# Mutating a minibinder against an archaeal hydrogenase maturation protease

The starting design is a 65-residue minibinder that lays two helices against its target, a hydrogenase maturation protease from Archaea.

Target sequence: MGNINNILKQTIKSGLDARLYHTLRQWVNGYSLLLIYGLGEVLRGDDALGIYIAESLKRKSLPKTLIHSGKTPEELFELVEELYPSHLLIIDAIHSNTLMEGEILFLKEVSEIPTSTFSTHTIPLSQILKLLTEIHPVKTAVIGVTASTSEIGTEISQKVKNSSNILLSTIVEVLESFRGRGRTAGEHPL

Starting binder: SLEEEYAKREKSYKKLEEILAYKKEQARINPEKKEKYESLQKTAIILMEIVKKRMKQLAKEIKKQ

Backbone model:
Amino acid sequence: MGNINNILKQTIKSGLDARLYHTLRQWVNGYSLLLIYGLGEVLRGDDALGIYIAESLKRKSLPKTLIHSGKTPEELFELVEELYPSHLLIIDAIHSNTLMEGEILFLKEVSEIPTSTFSTHTIPLSQILKLLTEIHPVKTAVIGVTASTSEIGTEISQKVKNSSNILLSTIVEVLESFRGRGRTAGEHPL
Amino acid sequence: SLEEEYAKREKSYKKLEEILAYKKEQARINPEKKEKYESLQKTAIILMEIVKKRMKQLAKEIKKQ
Repeated sequence: MGNINNILKQTIKSGLDARLYHTLRQWVNGYSLLLIYGLGEVLRGDDALGIYIAESLKRKSLPKTLIHSGKTPEELFELVEELYPSHLLIIDAIHSNTLMEGEILFLKEVSEIPTSTFSTHTIPLSQILKLLTEIHPVKTAVIGVTASTSEIGTEISQKVKNSSNILLSTIVEVLESFRGRGRTAGEHPL
Repeated sequence: SLEEEYAKREKSYKKLEEILAYKKEQARINPEKKEKYESLQKTAIILMEIVKKRMKQLAKEIKKQ
């Protein structure tokens, strides 16, 4: 059995998505500050998955990464102004007529971001990101998990939660792979 | 510093003003894309209001120093 096959088996067995791992690692490579934003709304079924993932990530000590969540994408503009990240990653539920629920999509270009993600009262995420990237040198991507329509006041469905946990584990493993040995002042004997 | 944070927002506000003016002109000369450019104008105005509100907050904090 080759080394590549063993790596893939370990990734699948640990609950990682090997394709996503490679793509995300390549996208975030060279980051100086990553802002992760979980977009969604609690108690809205699968539409809470972005908040679920963000809250779970906050409990990790991830290198050069800040985690926020909320339901209004306008907040992204103020956060970028305050934090000035090199990379912005948004995690959100995606509604699709053609994909099975629980699919993980990586949208690496602002032009790939759908005009709206389920909300009737907020500025479309795509428009905010378009203007944001026109004025700030921030590399931006959206990772979406395809969701089914869920009743208000419900929790995330088990299938979508399973995919969200795979995404969560993959994000953690990617970012941990960049954890270098830090040196404090006065600890450089050479 | 608070002054550096204010300056960042002032620069972003000026860039948003330039983007708004550009989208207004594009809507005028490209009528087939008018709806697209007008939608971006509305978004830019909302973002400018958010930035201006933060600048006012920072200005108050600077005066307290």

The structures here, and every verdict on whether a mutation helps, hurts or preserves binding, are computed rather than measured.

On the binder's first helix, R9 forms a salt bridge with target E78, S12 hydrogen-bonds to target E81, and K23 pairs with target E134. Between them, K15, L16 and I19 gather around target I135, with L16 also reaching target F77. The second helix brings L40, T43, I46, L47, I50 and V51 against a surface made of the target's E74, F77, I123, Q127, K130 and L131.

Each variant is made from the best design so far, the incumbent, and compared with it. Mutations are always in the binder.

1. The thing to know about L16→I with V51→A is that the pair is predicted to weaken the interaction. In the incumbent, L16 and V51 meet target F77 from different helices. The variant has no reliably modelled pose, so its contacts are unknown. Moving leucine's branch toward the backbone while trimming valine to a methyl group may leave that aromatic ring less well covered. The starting design stays.

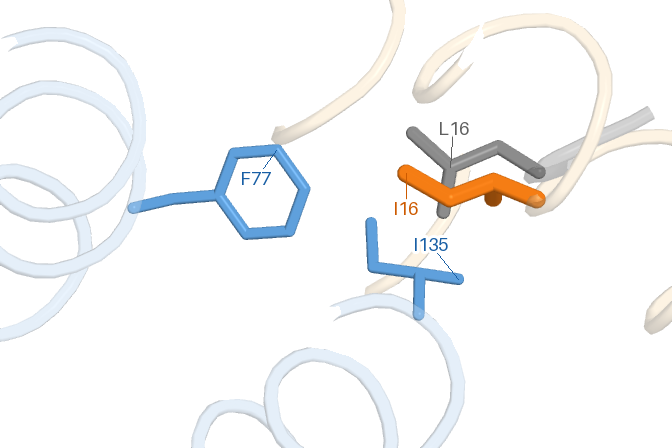
L16→I near target F77 and I135, with the variant laid onto the earlier pose; the old side chain is gray, the new one orange and target residues blue. Here and below, any dashes link polar atoms that lie close in one sampled model; the description keeps to bonds found in a majority of the models.

2. Predicted affinity for K15→L with I19→V: essentially unaltered. On the first helix, L15 still rests against target I135 but cannot make lysine's hydrogen bond to its backbone, and the shorter V19 only grazes the target. Binder L16 and A44 pick up contact with target L131, which may offset those losses. Neither mutation is kept.

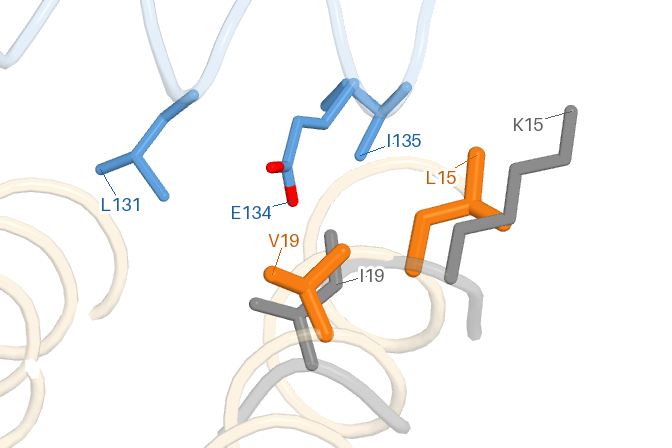
K15→L and I19→V beside target L131, E134 and I135.

3. If the binder takes R9→K and I50→L, it is expected to bind more strongly. K9 keeps the salt bridge to target E78 and now lies against that residue, while position 50 on the second helix moves from target E74 to P73, a more natural partner for a hydrocarbon side chain. The whole pose shifts: binder S12 gains a hydrogen bond to target E78, and binder T43 lets go of target Q127. Either mutation could be responsible, and both go into the new incumbent.

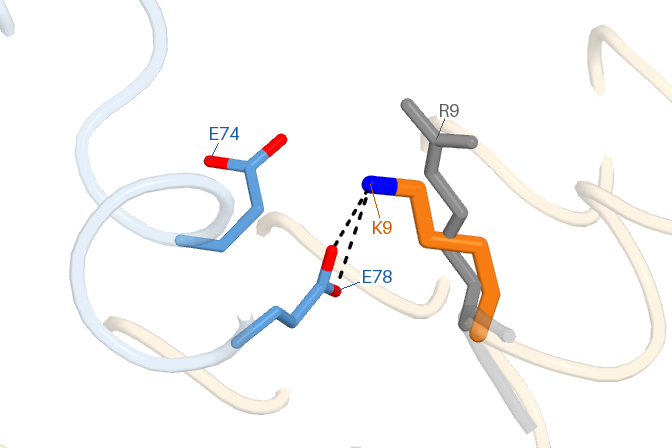
R9→K near target E74 and E78, with the old binder laid onto the new pose.

4. The way I see it, L40→S with L50→Y is a large loss for predicted binding. These second-helix leucines hold separate parts of the site, L40 against target L131 and E134, and L50 against target P73. No dependable pose emerges for the variant. Serine probably gives up useful nonpolar surface, and tyrosine may be awkwardly large for its place. The incumbent stands.

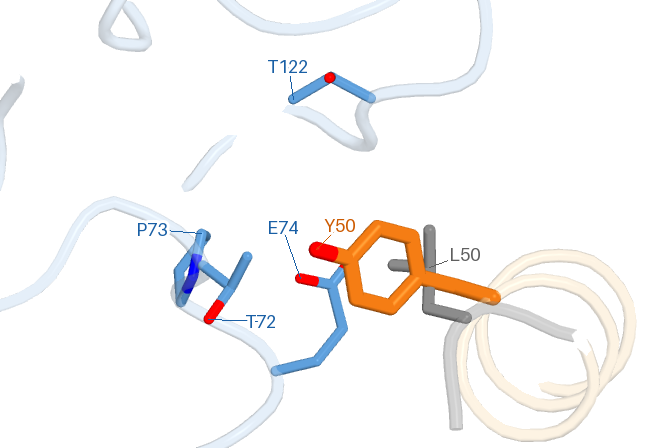
L50→Y with target T72, P73, E74 and T122.

5. The thing to know about E4→A with K15→R is that it strengthens the modelled interaction. Position 4 has no lasting contact with the target before or after. Further along the first helix, R15 lies against target F77 and E81 as the lysine does, and adds a salt bridge to E81. Arginine's longer reach and broad charged group make that the likelier explanation, though the mutations are not tested separately. Both carry forward.

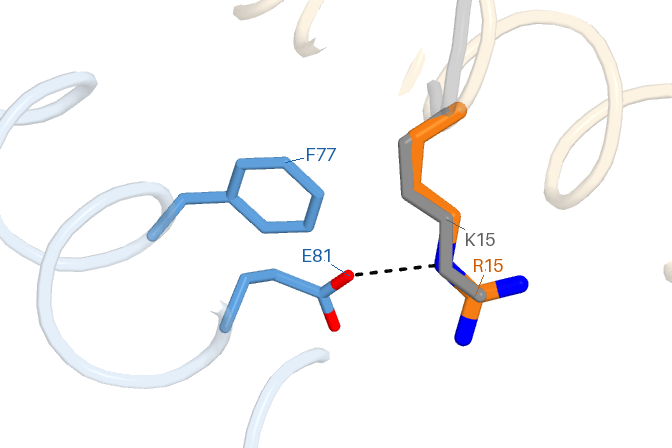
K15→R beside target F77 and E81.

6. Predicted affinity for L16→K with L40→F: severely compromised. In the incumbent, L16 covers target F77, and L40 fits against target K130, L131 and E134. The variant cannot be placed with confidence. Lysine would bring a charge to a hydrophobic contact, and a rigid phenyl ring may not fit where leucine does. Both mutations are dropped.

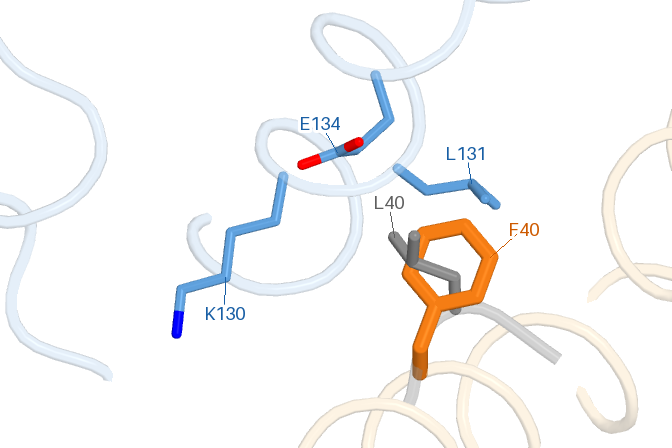
L40→F among target K130, L131 and E134.

7. With S12→T and A44→V, the binder is predicted to hold the target more tightly. T12 preserves serine's hydrogen bond to target E78 and adds contact with target F77. On the second helix, V44 settles against target L131, which alanine only brushes. Binder K8 also comes to rest on target E78. Both mutations seem to fill a little spare room beside a hydrophobic residue, and together they make the new incumbent.

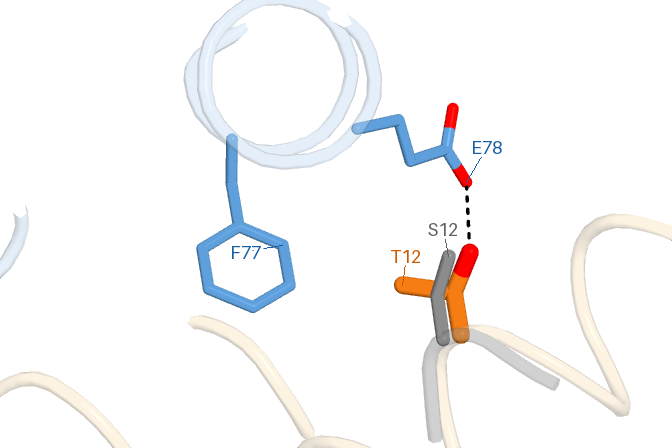
S12→T next to target F77 and E78.

8. I read K36→Y with T43→H as a major setback for computed binding. Y36 replaces a salt bridge to target E134 with a hydrogen bond and close contact. H43 leaves target L131, threonine's partner, for target Q127 and K130, and binder L40 loses its hold on L131 too. Giving up a charge pair while uncovering a hydrophobic residue plausibly explains the drop. The incumbent is unchanged.

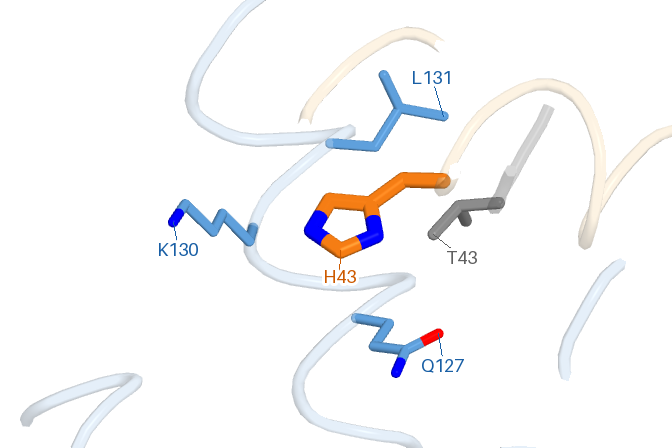
T43→H with target Q127, K130 and L131.

9. The thing to know about T43→Y with L47→F is that it greatly weakens the predicted interaction. Binder L47 sits in the middle of the site, among target P73, E74, F77 and I123, with T43 one helical turn away on target L131. There is no trustworthy pose to inspect, but two aromatic rings may be more than this closely fitted face can take. Neither is kept.

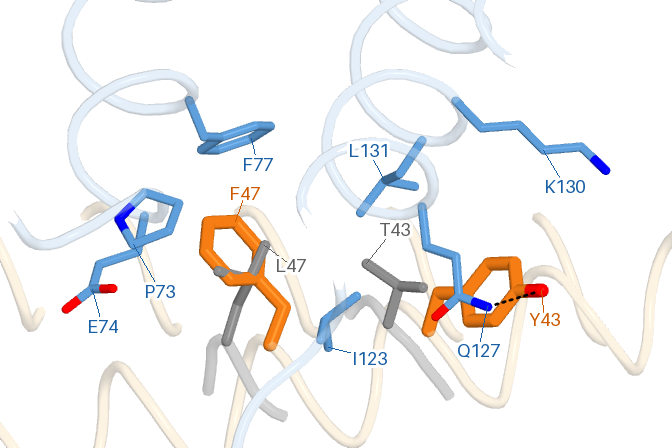
T43→Y and L47→F with target P73, E74, F77, I123, Q127, K130 and L131.

10. Expected affinity for K8→Q with I46→F: sharply reduced. On the first helix, K8 lies along target E78 and forms a salt bridge with target E82, whereas neutral Q8 hardly reaches E78 and loses the bridge. F46 keeps isoleucine's contact with target I123 and adds T122, but binder L47 slips off target E74. The lost charge, the added bulk or both could be at fault, and the incumbent stays.

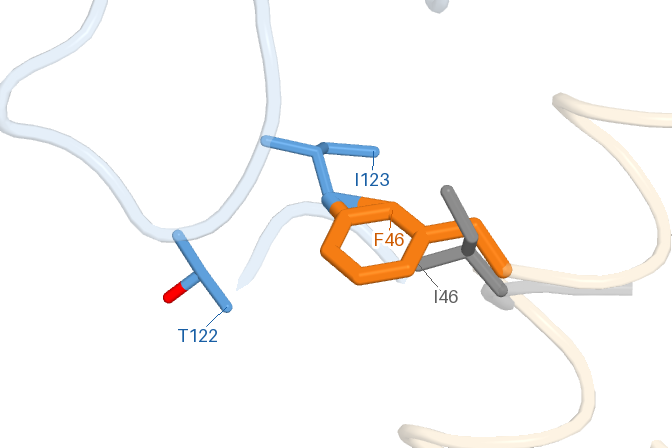
I46→F beside target T122 and I123.

11. If the binder takes T12→P and L50→V, it is expected to bind far less strongly. The variant has no reliable pose, but chemistry suggests reasons. Proline removes the hydroxyl that bonds to target E78, and it tends to disrupt a helix because it lacks a backbone amide hydrogen. Valine may also fall short of target P73, which leucine reaches. The variant is set aside.

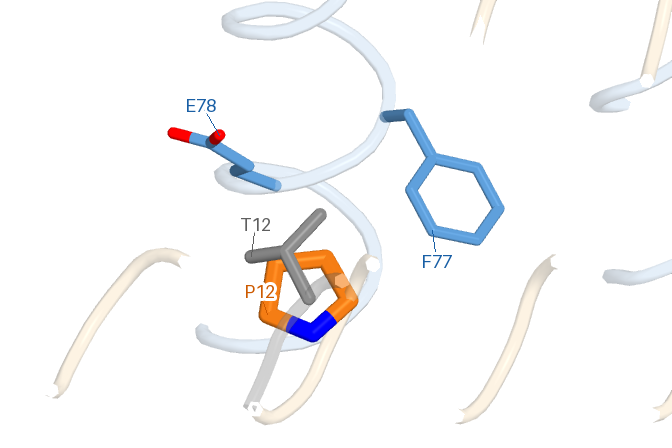
T12→P near target F77 and E78.

12. The way I see it, K8→E with T12→H is a heavy loss for modelled binding. Glutamate reverses the charge of a side chain that faces target E78 and E82, so attraction probably becomes repulsion. Histidine puts a ring where the small threonine fits against target F77 and E78. These are inferences from the incumbent, which stays, as the variant's placement is uncertain.

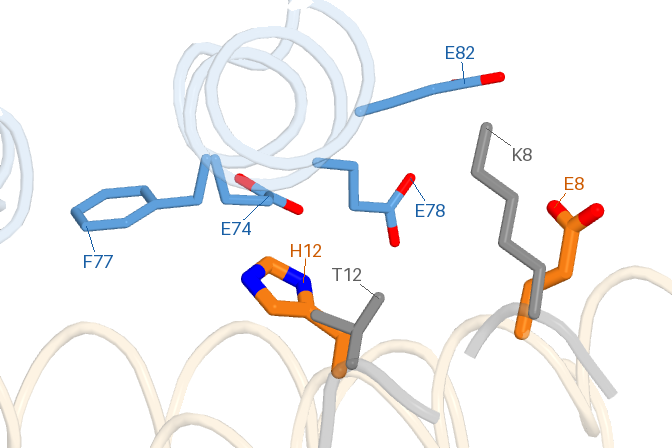
K8→E and T12→H with target E74, F77, E78 and E82.

13. What to know about T12→D with K23→L is that the predicted interaction becomes much weaker. D12 puts a negative charge close to target E78, where threonine offers a hydrogen bond, and nearby binder K8 loses its bridge to target E82. L23 gives up the bridge to target E134 and only skims the surface. Binder Y37 gains a hydrogen bond to E134, apparently too little to make up for the poorer electrostatics. Neither mutation is kept.

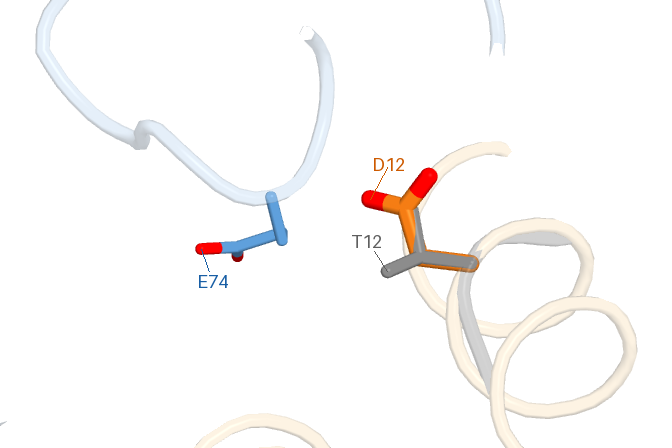
T12→D with target E74, the old binder laid onto the new pose.

14. Predicted affinity for K23→Q with Q26→R: about the same. Q23 loses the salt bridge to target E134, but R26, about a turn along the first helix, forms one where glutamine makes only glancing contact. This suggests that the positive charge serving E134 can come from either position. With no clear gain, the incumbent remains.

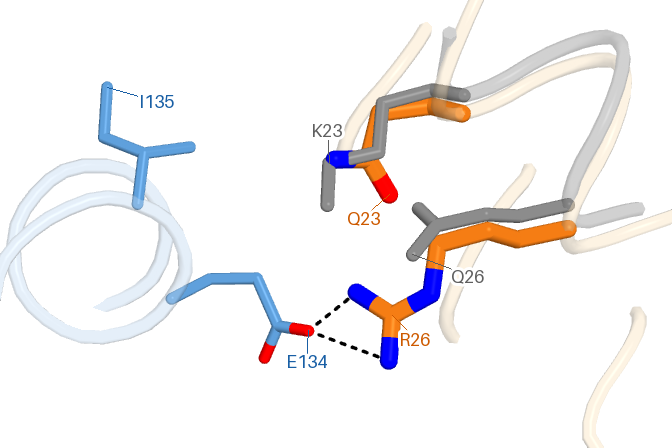
K23→Q and Q26→R beside target E134 and I135.

15. Given I46→V and L50→Y, the binder is expected to bind less strongly. V46 still meets target I123, and Y50 keeps target P73 while also reaching I123. Over on the first helix, binder I19 loses contact with target I135. The local contacts do not explain the decline well, although this variant and variant 4 both fare worse with tyrosine at position 50. The incumbent holds.

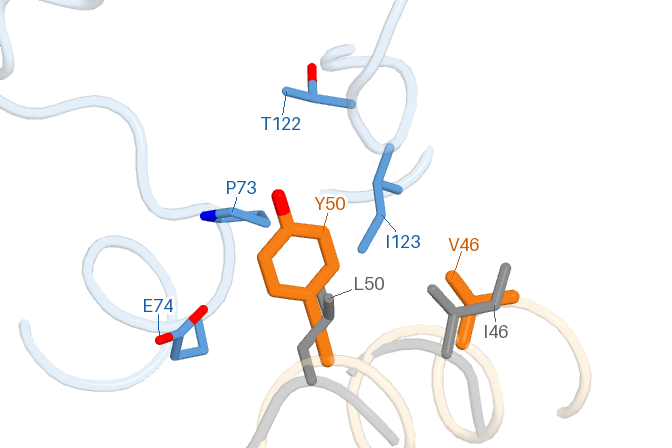
I46→V and L50→Y with target P73, E74, T122 and I123.

16. As I see it, I19→L with L50→M is a loss for predicted binding. L19 retains target F77 and I135 and adds L131, and M50 stays on target P73. Binder K23 no longer lies against target E134, but otherwise the contacts offer little explanation. Side-chain shape or methionine's greater flexibility may matter. Both mutations are left behind.

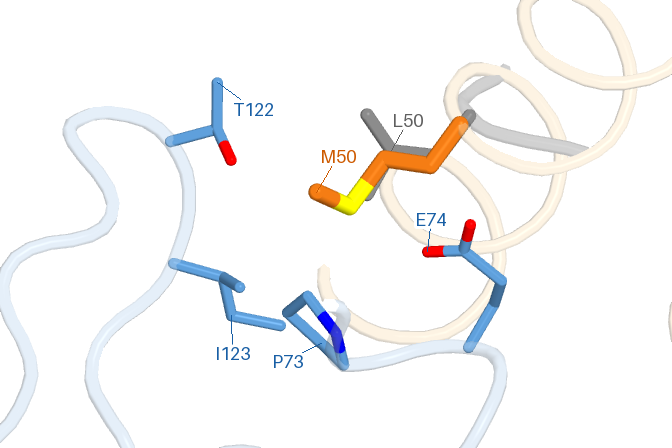
L50→M near target P73, E74, T122 and I123.

17. The thing to know about K9→R with K23→F is that it leaves the computed interaction about where it is. R9 keeps the salt bridge to target E78, though with less close packing. F23 exchanges the bridge to target E134 for contact with target L131, E134 and I135, so nonpolar surface may compensate for the missing charge pair. The incumbent is retained.

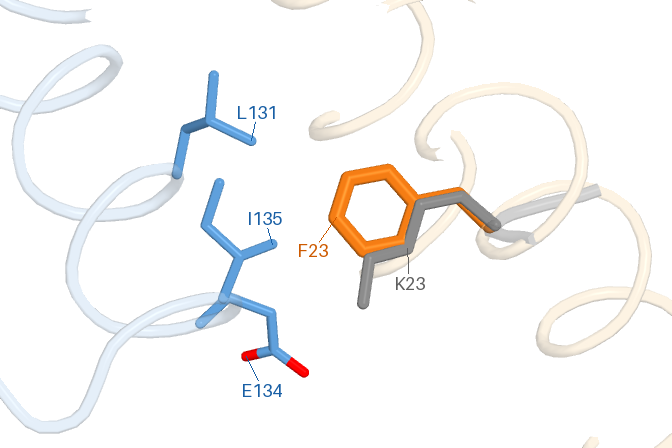
K23→F among target L131, E134 and I135.

The best design overall is variant 7, which carries E4→A, R9→K, S12→T, K15→R, A44→V and I50→L. Its predicted binding is far better than that of the start, and its interface is modelled with confidence.

Final binder: SLEAEYAKKEKTYKRLEEILAYKKEQARINPEKKEKYESLQKTVIILMELVKKRMKQLAKEIKKQ

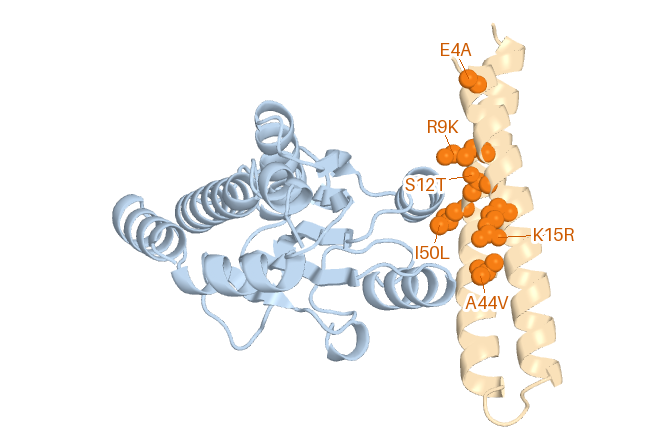
The whole final complex, with the target pale blue, the binder pale orange and side chains that differ from the start as orange spheres.

So what does this target want? The predictions favor aliphatic side chains of moderate size over its hydrophobic patch. Binder L16 and I19 cover target F77, with I19 also on I135. Binder L40 and V44, joined by T43, cover target L131. Binder I46 meets target I123, binder L50 meets target P73, and binder L47 reaches both along with F77, while binder V51 rests on target E74.

Around that patch, they favor positive charges facing the target's glutamates: binder K8 for E82, K9 for E78, R15 for E81, and K23 and K36 for E134. Binder position 12 does best with a small hydroxyl-bearing residue, threonine in the best design, which touches target F77 while hydrogen-bonding to E78. Position 23 is more forgiving, since variants that move its charge to position 26 or put phenylalanine there come out about even.

The changes to avoid, bearing in mind that each is tested alongside another, are acidic residues at binder positions 8 and 12, proline or histidine at 12, loss of the charge at 8 or 36, charged or small polar residues in place of L16 and L40, and aromatic rings at 40, 43, 46, 47 and 50 along the second helix.